The target is a Brevundimonas transcriptional regulator with an XRE-family HTH domain, possibly just one domain of the protein: MNVYIGARIREERMASGLTQSRLGAAIGVTFQQIQKYERAASRVSVSTMVRIADALKLPIVAFLPPQTFRPVSEEDDRDVRERRELLKAFQKTPPARRGLLLALAREFASDGARAPDM

The starting design is a 67-residue minibinder: SEEAVERVKNAYYELAEVYLDIWYDFMERGGEGEGAEETREILSEMFDMLLALQALYEEMERELAAQ

Folding the sequences together gives this model.
Amino acid sequence: MNVYIGARIREERMASGLTQSRLGAAIGVTFQQIQKYERAASRVSVSTMVRIADALKLPIVAFLPPQTFRPVSEEDDRDVRERRELLKAFQKTPPARRGLLLALAREFASDGARAPDM
Amino acid sequence: SEEAVERVKNAYYELAEVYLDIWYDFMERGGEGEGAEETREILSEMFDMLLALQALYEEMERELAAQ
């Protein structure tokens, strides 16, 4: 069984700081049932998804799998990952040093027609 | 009206149930095979419809709350 919905439940439960036991209590099931949902050992009905979403204060579309998640191509997938990692690195960079990061990026971009030596 | 909002929400939940049934069956077959592209297109259209219905009933609820 595909793990997408279970992974979303686990991610949002952990982001909310709830244990499996606490989420189970909130929606009227055991923590073992929450484990089954999270590892995709059981399907999640819409009625169950509504209760989970309410407990986590999210709309149920947050758990519905969008069809845009499928990989496009290996090159496209790598490009997306690299953009995301660059953005994360920028966000972690102290504001005082971000100017240096931008200056280097501009320098590399202006050297794009020459052979890269960096 | 409250009745119109409830009907839209019910339609949304029923469409979501059909969406998940198709999605679970599709993914249990690996998301591949004959007709997979057509199935993905149908699921994509249904997901867009779910987003539109959610936006609609949320707007209707806000307008009721403002009265």

The site is largely hydrophobic. The binder's first helix lies across target I5, V46, M49, V50 and I60, with acidic side chains reaching R43, while its second helix follows the target from P59 to R70. All binding outcomes here are predicted from modeled complexes, and neither they nor the structures have been measured.

We begin with D to W at position 25 and L to N at position 43, a pair the calculation disfavors. No reliable pose emerges. Binder D25 had formed a salt bridge with target R43, and binder L43 had rested against target Q67, so either loss could matter.

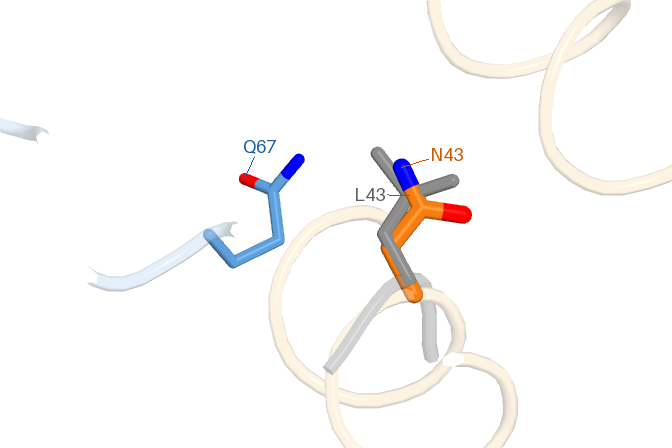
L to N at position 43 beside target Q67, with the old side chain gray, the new one orange and the target blue. In every panel, a dashed line is a polar contact in that particular model; the discussion ignores those that don't recur across predictions.

Changing E to D at position 28 and F to Y at position 47 leaves the prediction about level, and neither is kept. The shorter acid loses its salt bridge to target R43, while the tyrosine retains target L64 and P66 and adds V61 and P65. Both may be tolerated, or their effects may cancel.

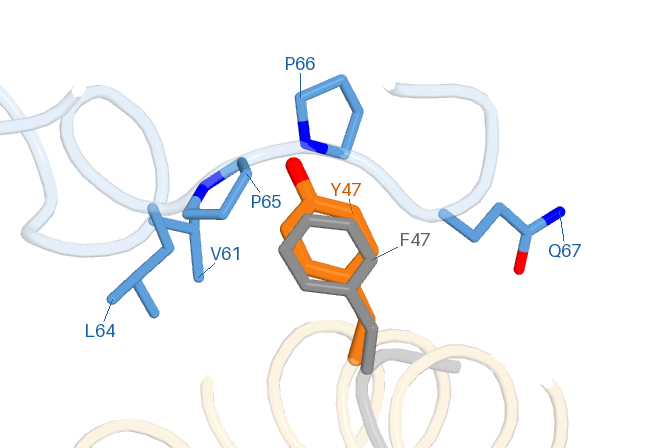
F to Y at position 47, with target V61 and L64 through Q67.

The calculation is indifferent to Q to L at position 54. Leucine holds target V61 but lets go of P59, suggesting that extra hydrophobicity buys little here. Glutamine stays.

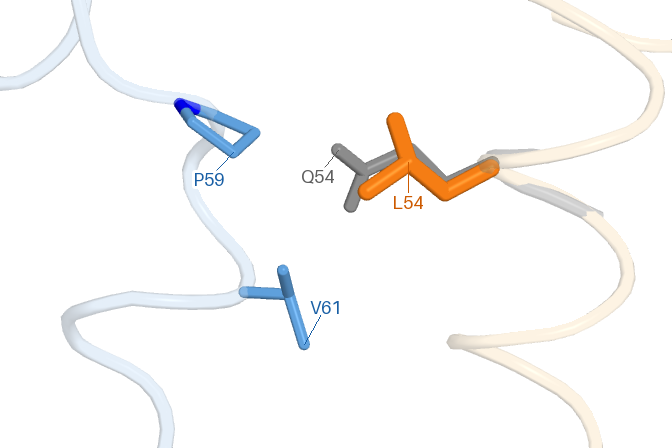
Q to L at position 54, with target P59 and V61.

Y to G at position 13 is disfavored, and the binder can no longer be placed with confidence. The tyrosine had covered target V46, V50 and I60. Glycine probably leaves that patch bare, and it is also a poor helix former.

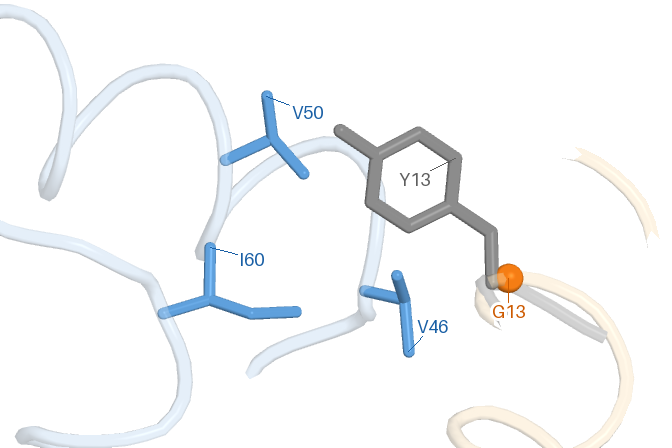
Y to G at position 13, with target V46, V50 and I60.

The next mutant, Y to L at position 24 with L to M at position 43, is strongly disfavored and has no dependable pose. Binder Y24 had lain against target I5 and R43 and hydrogen bonded to the V44 backbone. Leucine cannot make that bond, though the methionine may share the blame.

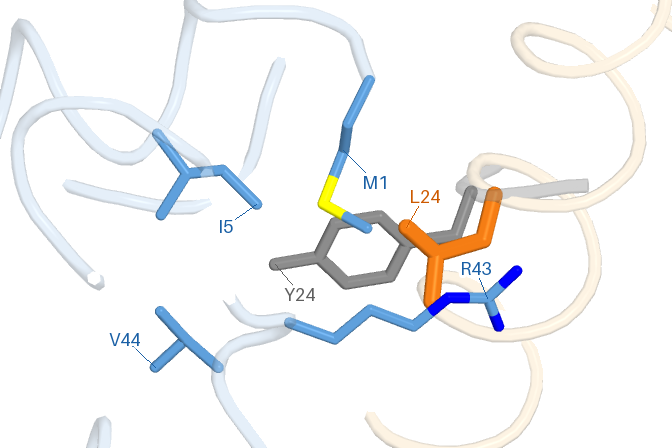
Y to L at position 24, with target M1, I5, R43 and V44.

Combining A to R at position 16, D to E at 21, Y to D at 24 and S to N at 44 is heavily disfavored. The pose is uncertain, but the mutant gives up the binder's Y24 ring and puts a long, charged residue where alanine met target V46. Either could be costly.

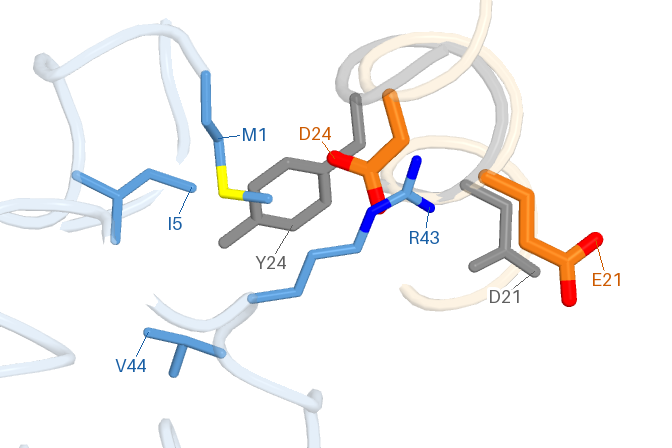
Y to D at position 24 and D to E at 21, with target M1, I5, R43 and V44.

The calculation disfavors M to R at position 27, E to P at 28, E to D at 37 and R to G at 40, taken together. No trustworthy pose results. The old residues at 27, 28 and 37 had engaged target N2, F69, R43 and R70, and proline and glycine may also unsettle the helices.

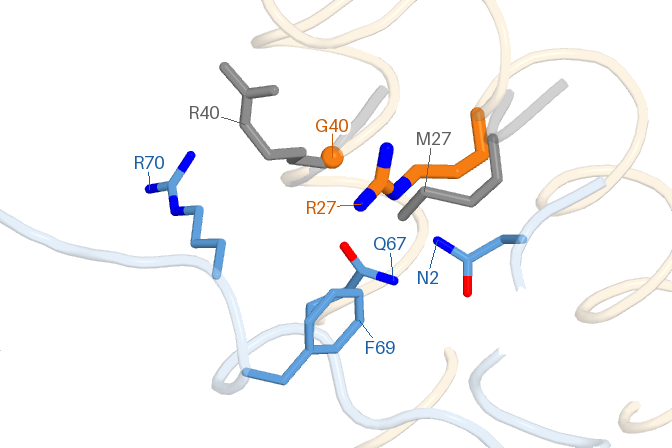
M to R at position 27 and R to G at 40, with target N2, Q67, F69 and R70.

On its own, Y to W at position 24 is disfavored, with no convincing placement. Aromatic character thus seems insufficient: the fit of the phenol, or its hydrogen bond to target V44, probably matters.

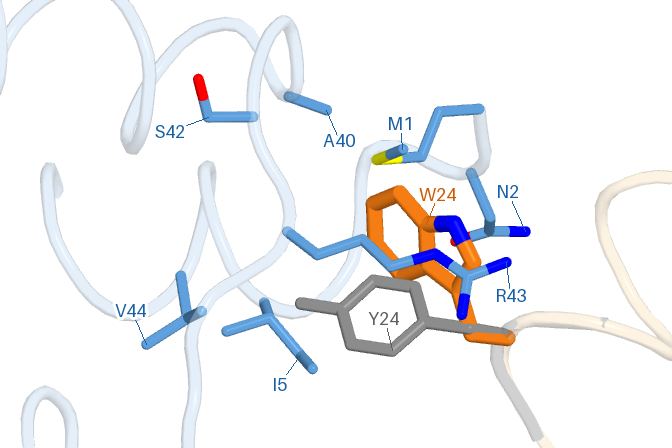
Y to W at position 24, with target M1, N2, I5, A40 and S42 through V44.

A mutant with Y to F at position 12, Y to D at 24, E to D at 28 and R to N at 40 is strongly disfavored and yields no firm pose. Losing the tyrosine's contacts with target I5, R43 and V44 is a likely cause, though it is not isolated.

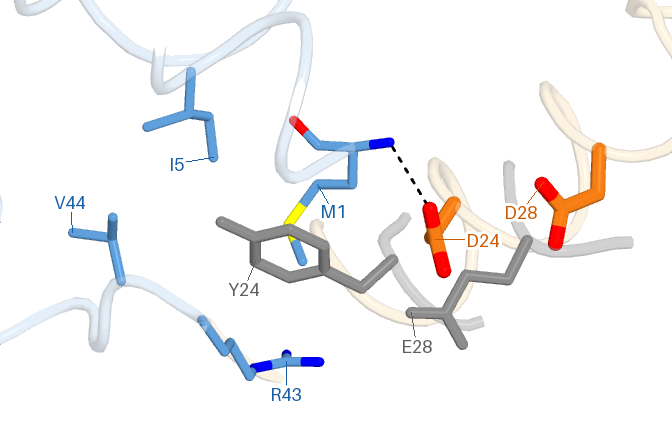
Y to D at position 24 and E to D at 28, with target M1, I5, R43 and V44.

E to R at position 41 is favored by the calculation and becomes the best design so far. Neither side chain touches the target consistently, so contacts do not explain the gain.

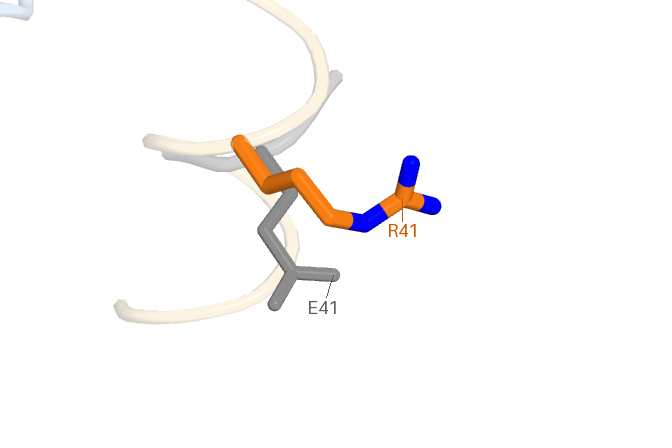
E to R at position 41, with no target residue near enough to draw.

On that background, F to I at position 47 is disfavored. The ring had spanned target V61, L64, P65 and P66, whereas isoleucine reaches only L64. Binder Y12, Y13 and Y24 lose contacts too, suggesting that the ring helps seat the whole binder.

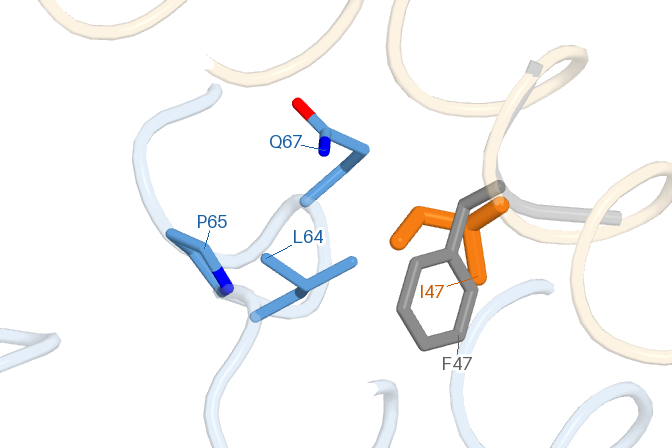
F to I at position 47, with target L64, P65 and Q67.

Pairing W to I at position 23 with S to Q at 44 is sharply disfavored, leaving the pose unresolved. The serine had only grazed target Q67, but the indole had bridged N2, Y4, I5 and P65, making its loss the likelier cause.

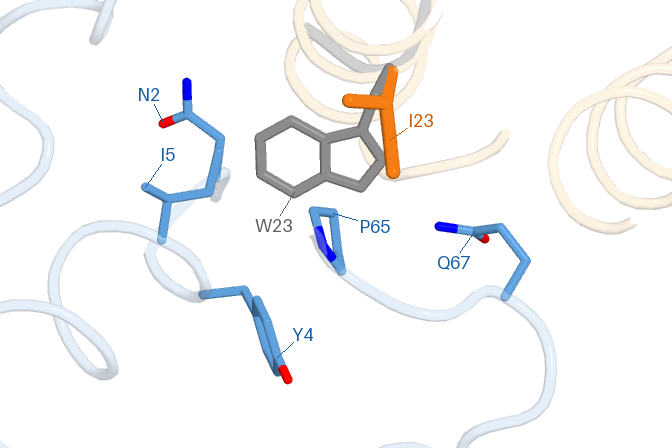
W to I at position 23, with target N2, Y4, I5, P65 and Q67.

Y to F at position 13 with E to L at 17 is strongly disfavored, and no credible complex forms. Both original residues touched target V46. Their polar ends may help orient the helix, but the two effects cannot be separated.

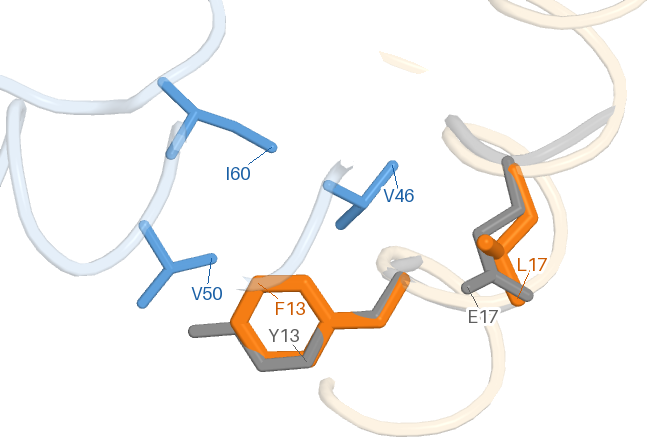
Y to F at position 13 and E to L at 17, with target V46, V50 and I60.

The calculation comes out against Y to R at position 24 with F to M at 47. The arginine loses the bond to target V44 and sits near the like charge of R43. Methionine retains target V61 and L64 but neither proline, and the binder shifts.

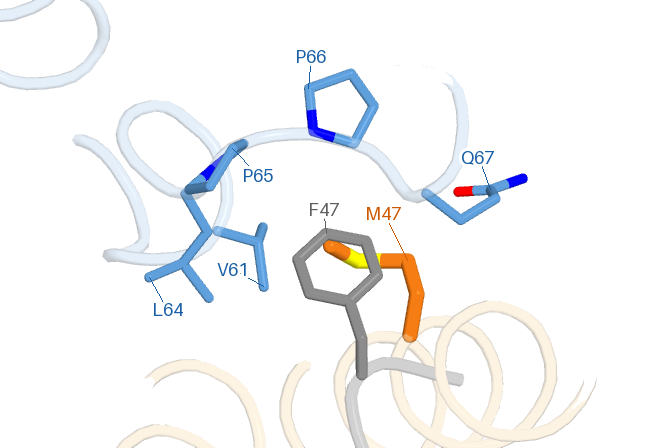
F to M at position 47, with target V61 and L64 through Q67.

Y to L at position 12 with L to I at 50 is strongly favored, giving a new best design so far. Isoleucine settles against target L64, which leucine had only brushed, and binder Y24 gains target M1. Yet position 12 gives up target I60 and a hydrogen bond to the V61 backbone. Better packing at 50 may outweigh that, though neither mutation is tested alone.

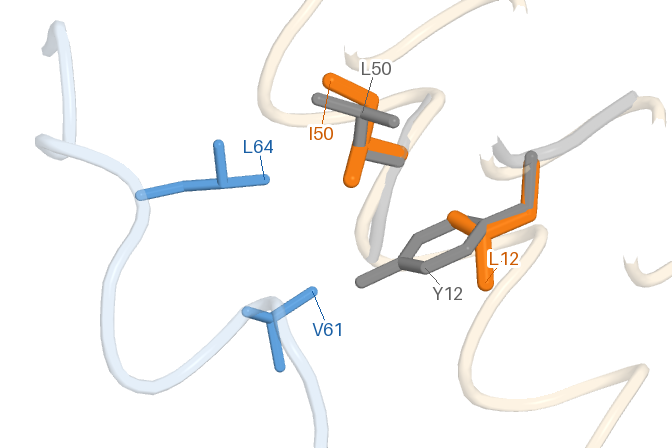
Y to L at position 12 and L to I at 50, with target V61 and L64.

W to Y at position 23 is disfavored. The smaller ring keeps target N2 and P65 and picks up Q67, but loses I5. Reaching that hydrophobic side chain may require the full indole.

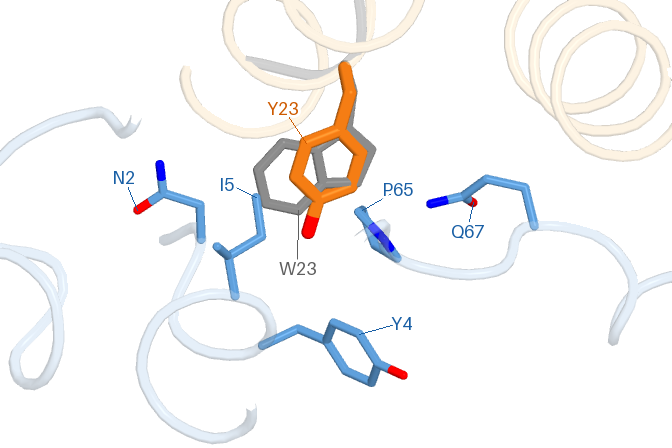
W to Y at position 23, with target N2, Y4, I5, P65 and Q67.

The calculation favors E to Q at position 14, Y to F at 19, M to E at 27 and E to A at 45, and all four carry forward. As the pose shifts, binder F19 gives up a hydrogen bond to the target P65 backbone and gains packing with L64, while binder E27 hydrogen bonds to target N2. Positions 14 and 45 make no lasting contact, and credit cannot be divided.

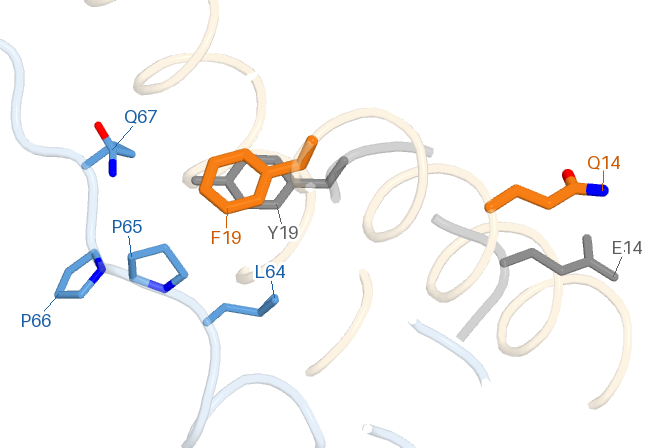
Y to F at position 19 and E to Q at 14, with target L64 through Q67.

A to F at position 16 with S to E at 44 is heavily disfavored. Phenylalanine packs against target V46, M49, I60 and L64, but glutamate loses the serine's hydrogen bonds to the target Q67 and F69 backbone. The binder moves and its E27 releases target N2, so both new side chains may be too large.

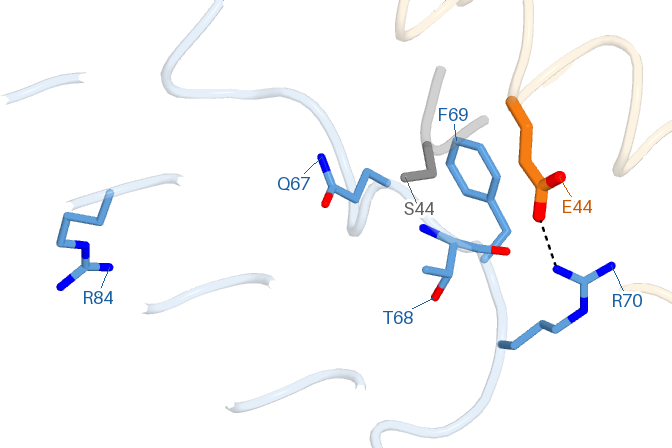
S to E at position 44, with target Q67 through R70 and R84.

The best design overall, strongly favored over the start and with a confidently predicted interface, carries L12, Q14, F19, E27, R41, A45 and I50: SEEAVERVKNALYQLAEVFLDIWYDFEERGGEGEGAEETRRILSAMFDMILALQALYEEMERELAAQ

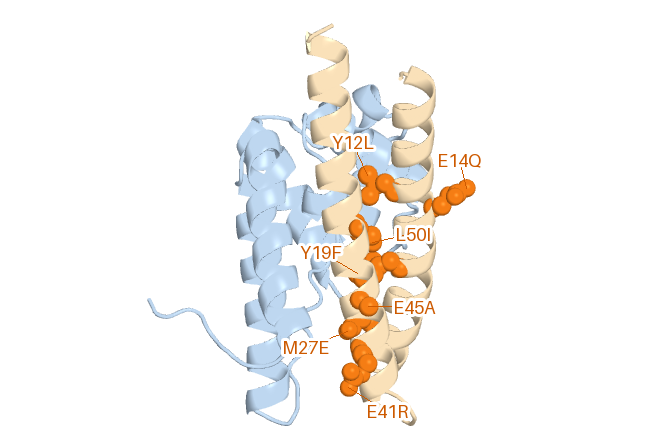
The final complex, with the target pale blue, the binder pale orange and mutated side chains as orange spheres.

For this target, the predictions favor an interface built on aromatic residues. The binder does best with tyrosine at 13 over target V50 and I60, tryptophan at 23 between I5 and P65, tyrosine at 24 bonded to the V44 backbone, and phenylalanine, or perhaps tyrosine, at 47 along L64 to P66. Hydrophobic binder residues F19, L20 and I50 gather around target L64.

Polar contacts border this core in the final model. Binder D25 and E28 pair with target R43, binder D48 with target R84, and binder E27 with target N2. Arginine is favored at binder position 41, where it ends up against target F69.

The predictions argue against replacing binder Y24 or shrinking the side chains at 13, 23 and 47. With less certainty, since these mutations came in groups, they favor keeping binder A16 and S44 small, retaining E17, and avoiding proline in the helices and positive charge near target R43.